# Side-chain replacements in a minibinder against an mRNA interferase

Target, an mRNA interferase: MKQGEIWELYLNPTKGSEQNGRRPAVIISGDMLNKYLQVVIVCPLTTSIKNYKGNLILKPNAKNGLSKISEVLTFHVRSVSKTRLEQKIGEIPLKDIEVIKKTLNDILKY

Starting minibinder, 91 residues: SEAARRELNGYIKLFIYLQKMAFIDLTAQLRQARKDGDKKDAARAQKQAKAVRKNFKKFAKILKGLPEVKPSVKRKLSRLVAFMDSVDLDN

The site on the target combines helical residues (Met32, Leu33, Tyr36, Lys101, Leu108), strand residues (Val39, Ile41, Arg78, Ser79) and loop residues (among them Gln3, Ile28 to Gly30, Leu37, Val77 and Tyr110). All structures and outcomes here are computed, with no assay behind them.

Each round modifies the incumbent, the best design so far, and a replacement carries forward only if its variant ranks higher.

## Helices 1 and 2 near target Leu33 and Leu37

Round 1 makes I12L in binder helix 1, and predicted recognition of the target is about unchanged. Neither the starting design nor the variant can be placed reliably on the target, so there are no contacts to compare for this exchange of similar hydrophobic side chains. The starting design remains the incumbent.

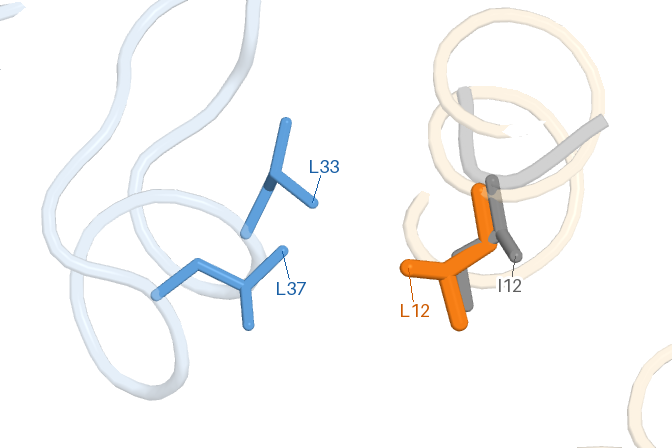
I12L is shown near target Leu33 and Leu37, with the old side chain gray, the new one orange and target residues blue. Throughout, dashed lines are the polar contacts of just the one model drawn; a bond that most other predictions lack is treated as absent in the text.

In round 2, the binder with F59N, in helix 2, is predicted to outbind the incumbent. A defined binding mode appears, with Asn59 resting against target Leu37. The bulky phenylalanine may have kept the helix from seating, though the earlier complex is too uncertain to show this. F59N carries forward.

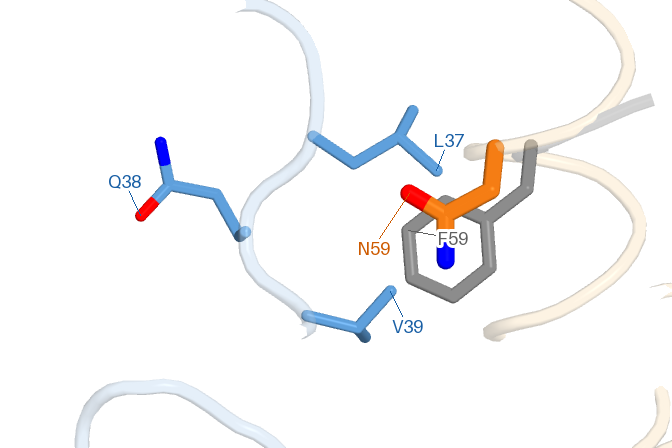
F59N is shown with target Leu37, Gln38 and Val39.

## The middle of helix 1 and the target's strands

Round 3 tries F15M, and its predicted effect is to weaken binding. Binder Phe15 lies against target Val39 and Ser79, whereas methionine only grazes these two, along with Leu37 and Ile41. A flexible chain probably gives looser packing than the ring. Binder Gln48 gains a hydrogen bond to the backbone of target Pro13, but the variant still falls behind.

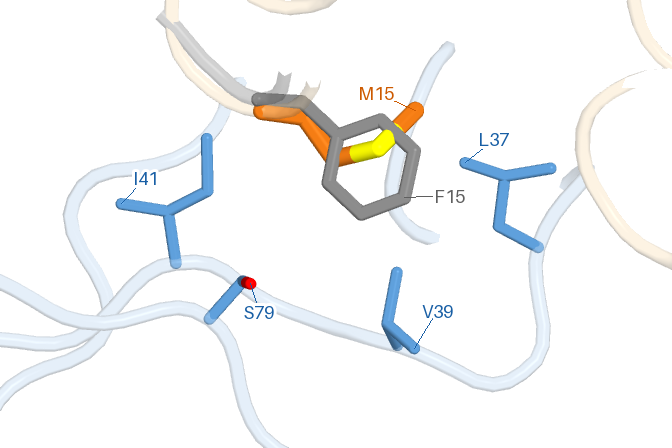
F15M is shown with target Leu37, Val39, Ile41 and Ser79.

Round 4 assesses L18W, and the variant is predicted to bind far less strongly than the incumbent. Binder Leu18 fits against target Val77 and Arg78, while with tryptophan the complex loses its defined arrangement. The indole may be too large for the space leucine occupies.

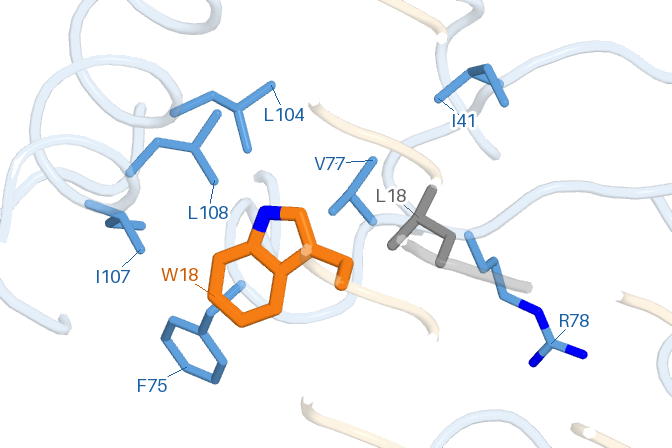
L18W is shown among target residues including Ile41, Val77, Arg78 and Leu108.

## Helix 1 along target Ile28 to Leu33

Round 5 evaluates I12P, which hurts predicted binding. Binder Ile12 only brushes target Leu33. Proline sits against both Met32 and Leu33, and binder Leu18 picks up target Ile41, so the contacts do not explain the loss. One plausible cost is strain in helix 1, since proline lacks the amide hydrogen that a helical hydrogen bond needs.

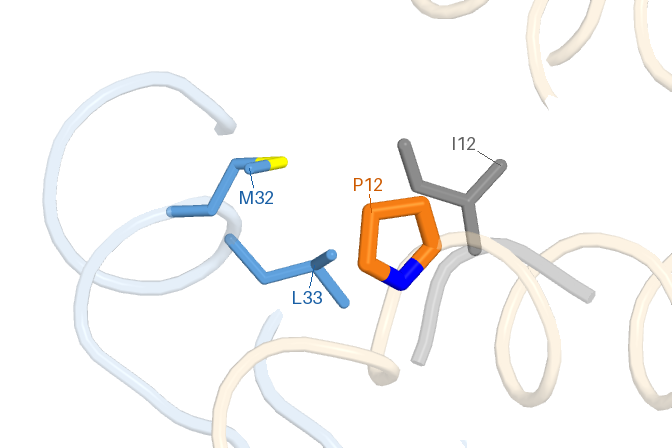
I12P is shown with target Met32 and Leu33.

In round 6, with Y11L+E68I, predicted recognition of the target is poorer. Binder Tyr11 lies along target Ile28, Ser29 and Gly30, hydrogen bonding to Gln3 and the Ile28 backbone. Glu68, in a binder loop, has only a glancing contact with target Tyr36. The variant has no reliable placement. Leucine cannot supply tyrosine's side-chain hydrogen bonds, which may matter, but the two replacements cannot be judged separately.

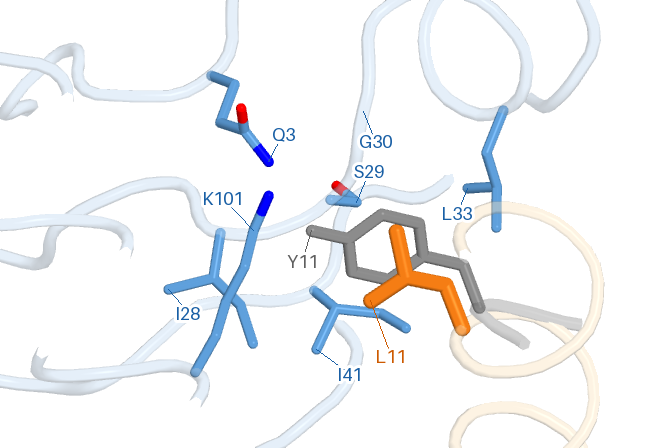
Y11L is shown with target residues including Gln3, Ile28, Ser29 and Gly30.

In round 7, the binder with I12R is predicted to underperform the incumbent by a wide margin. The light touch of Ile12 on target Leu33 gives way to an unresolved complex. A long, charged side chain likely sits badly beside the hydrophobic target pair Met32 and Leu33, so even a position with little contact can be sensitive.

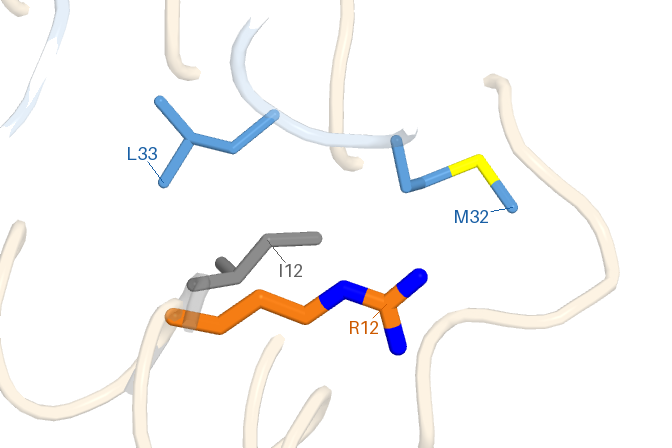
I12R is shown with target Met32 and Leu33.

## The hydrophobic face of helix 1

Round 8 combines L8V+L18Y, and the computed effect is to weaken binding greatly. In the incumbent, binder Leu8 covers target Met32 and Leu33, and Leu18 meets target Val77 and Arg78. The variant does not settle into a dependable position. Valine is shorter and less favorable in a helix, and tyrosine is bulkier, so either could contribute.

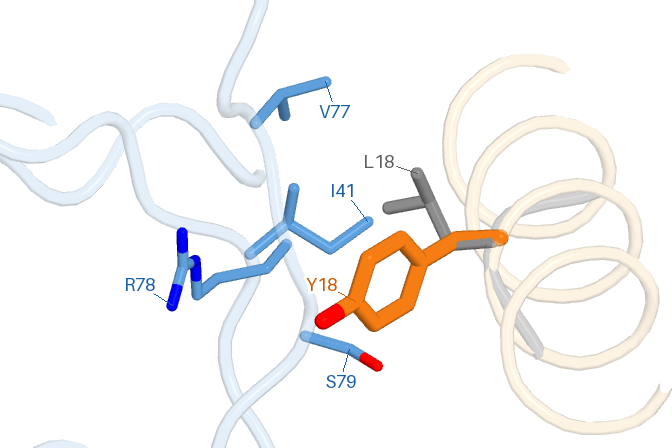
L18Y is shown with target Ile41, Val77, Arg78 and Ser79, with the variant superimposed on the earlier design's pose.

Round 9 assesses L18Y alone, and this variant is expected to bind far less strongly than the incumbent. Leucine's fit against target Val77 and Arg78 again gives way to an uncertain complex. L18Y is therefore enough for a large loss, while the effect of L8V stays unknown. Together with tryptophan, it suggests that position 18 has no room for a large aromatic ring.

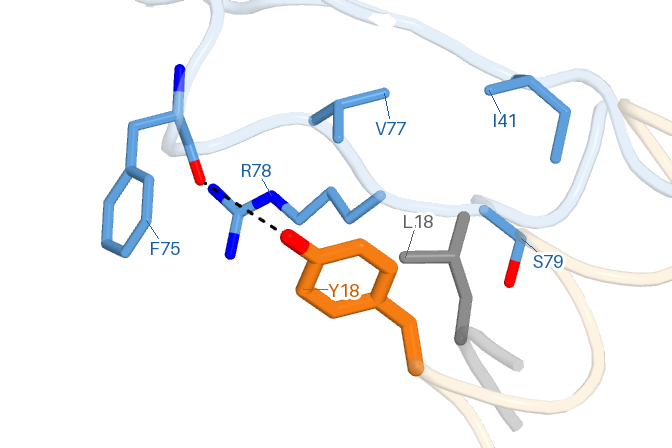
L18Y is shown with target Ile41, Phe75, Val77, Arg78 and Ser79.

Round 10 evaluates F15Q, which badly hurts predicted binding. Binder Phe15 contacts target Val39 and Ser79, but the glutamine variant cannot be positioned with confidence. Glutamine is close to methionine in size yet fares worse, which suggests that a polar amide suits this largely hydrophobic patch poorly.

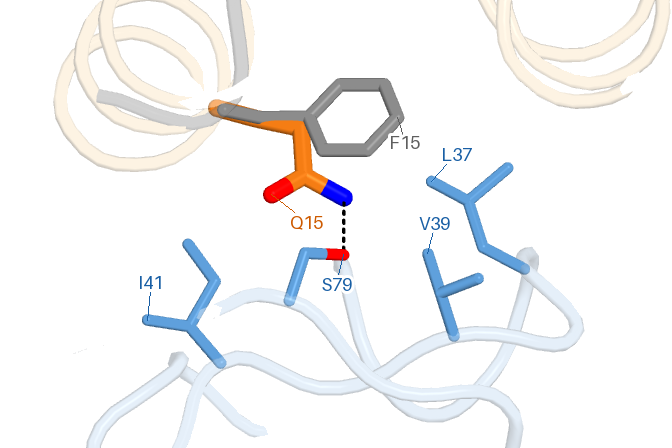
F15Q is shown with target Leu37, Val39, Ile41 and Ser79.

In round 11, with R5I+F15L, predicted recognition of the target is better. Binder position 5 makes no persistent target contact as either arginine or isoleucine. Leu15 keeps phenylalanine's contact with target Val39 and gives up Ser79. A compact hydrophobic side chain may fit well there, but the contacts offer no clear explanation and neither replacement is tested alone. Both join F59N in the incumbent.

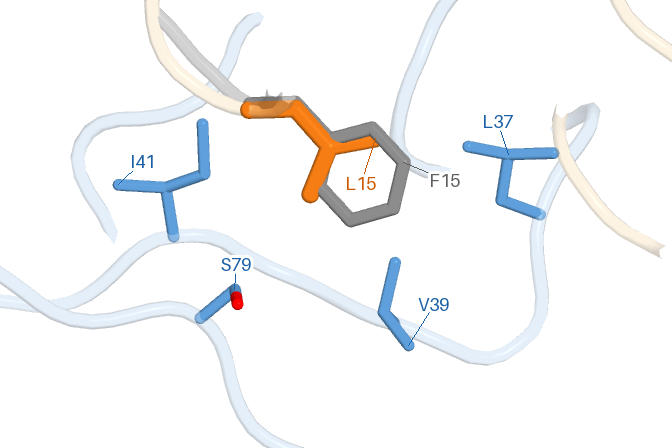
F15L is shown with target Leu37, Val39, Ile41 and Ser79.

## The loop at target Tyr36 and the binder's helices

Round 12 pairs L14V+L66F, and the predicted effect is much weaker binding. In helix 1, Val14 retains leucine's contacts with target Ile41 and Leu108. In the loop, Phe66 retains target Tyr36 and adds Met32. Elsewhere, binder Leu8 loses target Leu33, and binder Glu68 loses target Met32. The larger ring may displace its neighbors, or the shorter valine may shift helix 1; this pair cannot distinguish the two.

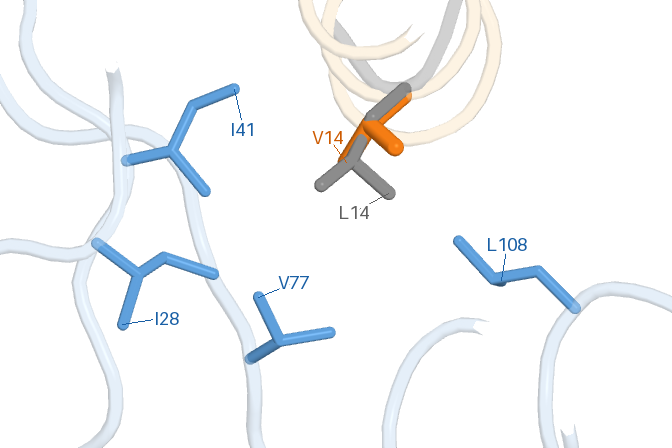
L14V is shown with target Ile28, Ile41, Val77 and Leu108.

Round 13 assesses D41L+L66V, and the variant is modelled as binding less strongly than the incumbent. Binder Asp41, in helix 2, lies against target Lys15 and forms a salt bridge with it, whereas leucine finds no lasting partner. Binder Val66 still meets target Tyr36, as Leu66 does. The lost charge pair is a plausible cause, although the smaller loop side chain may share responsibility.

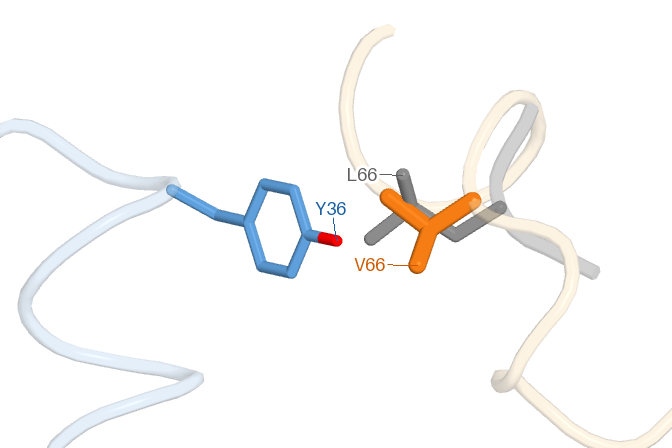
L66V is shown with target Tyr36.

## Helix contacts with the target's loops

Round 14 evaluates L18A, which sharply reduces predicted binding. Binder Ala18 still reaches target Arg78 but loses Val77. With both larger and smaller side chains faring much worse, position 18 appears to need a close match in size and shape, which leucine provides.

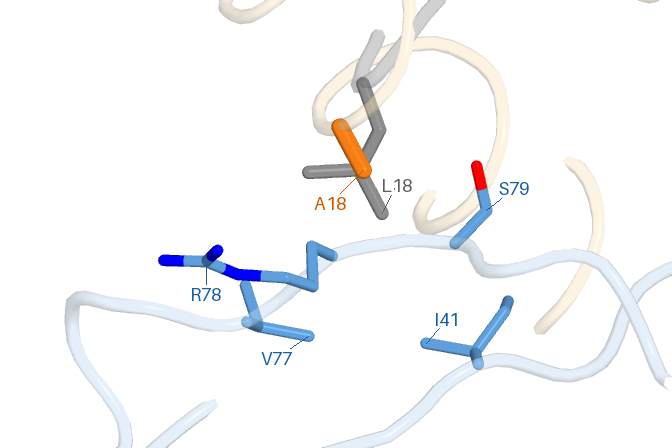
L18A is shown with target Ile41, Val77, Arg78 and Ser79.

In round 15, the binder with L63K is predicted to fall far short of the incumbent. Leu63, in helix 2, presses against target Leu37, and with lysine no clear binding mode remains. The likely cost is placing a charge in a leucine-to-leucine contact, where it would have to shed water.

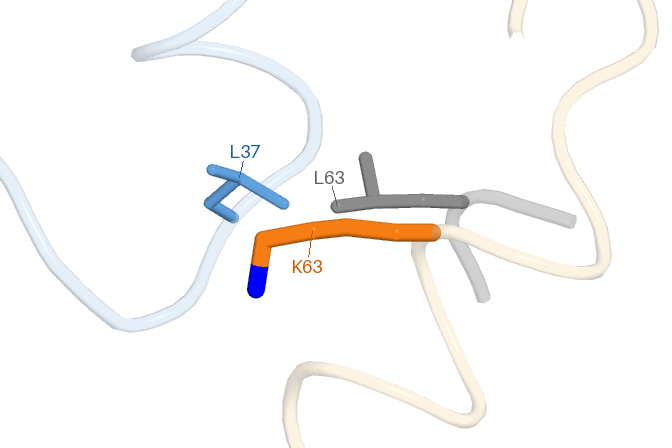
L63K is shown with target Leu37.

In round 16, with Y11D in helix 1, predicted recognition of the target is far better. Tyrosine's hydrogen bonds to target Gln3 and the Ile28 backbone are gone. Asp11 instead sits against target Ser29 and Leu33, hydrogen bonds to the Gly30 backbone and forms a salt bridge with Lys101. Binder Ala4 now reaches target Met32, while binder Glu7 contacts target Gly30 and hydrogen bonds to Gln3. The short, acidic side chain probably both complements the lysine and lets the start of helix 1 lie closer. Leucine, tried here in round 6, offers neither polar interaction. Y11D carries forward.

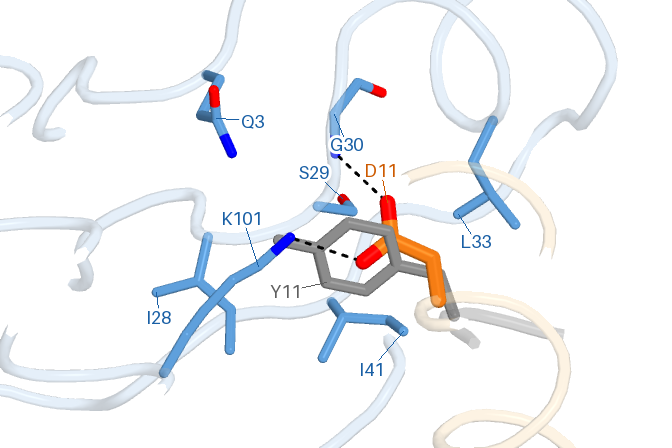
Y11D is shown with target residues including Gln3, Ser29, Gly30, Leu33 and Lys101.

## The whole interface

The best design overall is R5I+Y11D+F15L+F59N. It ranks far above the start, and its predicted interface is well defined.

Final sequence: SEAAIRELNGDIKLLIYLQKMAFIDLTAQLRQARKDGDKKDAARAQKQAKAVRKNFKKNAKILKGLPEVKPSVKRKLSRLVAFMDSVDLDN

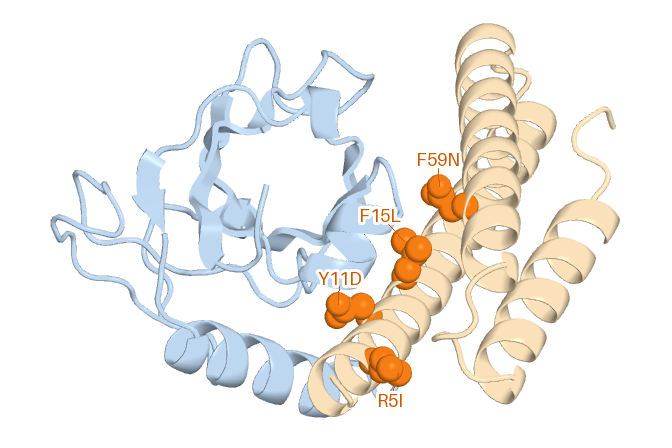
The final complex is shown with the target pale blue, the binder pale orange and side chains that differ from the start as orange spheres.

The predictions favor a binder whose helix 1 carries most of the interface, with acidic side chains set into an otherwise largely hydrophobic face. Binder Glu7 and Asp11 both pair with target Lys101, and Ala4, Ile5 and Leu8 gather around target Met32. Further along, binder Lys13, Leu14 and Tyr17 meet target Tyr110, with Leu14 also on Ile41 and Tyr17 on Leu108. Binder Leu18 fits target Val77 and Arg78, and Gln19 hydrogen bonds to target Ser79. Leucine is preferred at 18 over every alternative tried. Position 15 does best with phenylalanine or, alongside R5I, leucine, although it is not among the final design's steady contacts.

On helix 2, the predictions favor asparagine over phenylalanine at 59 and leucine over lysine at 63, which join Ile62 around target Leu37. In the loop, binder Leu66 lies against target Tyr36 and Glu68 hydrogen bonds to it. Binder positions 8, 14, 41, 66 and 68 are changed only in paired replacements, so their individual needs are less certain. The computed outcomes argue against proline or arginine at 12, methionine and especially glutamine at 15, large aromatics or alanine at 18, and a positive charge at 63.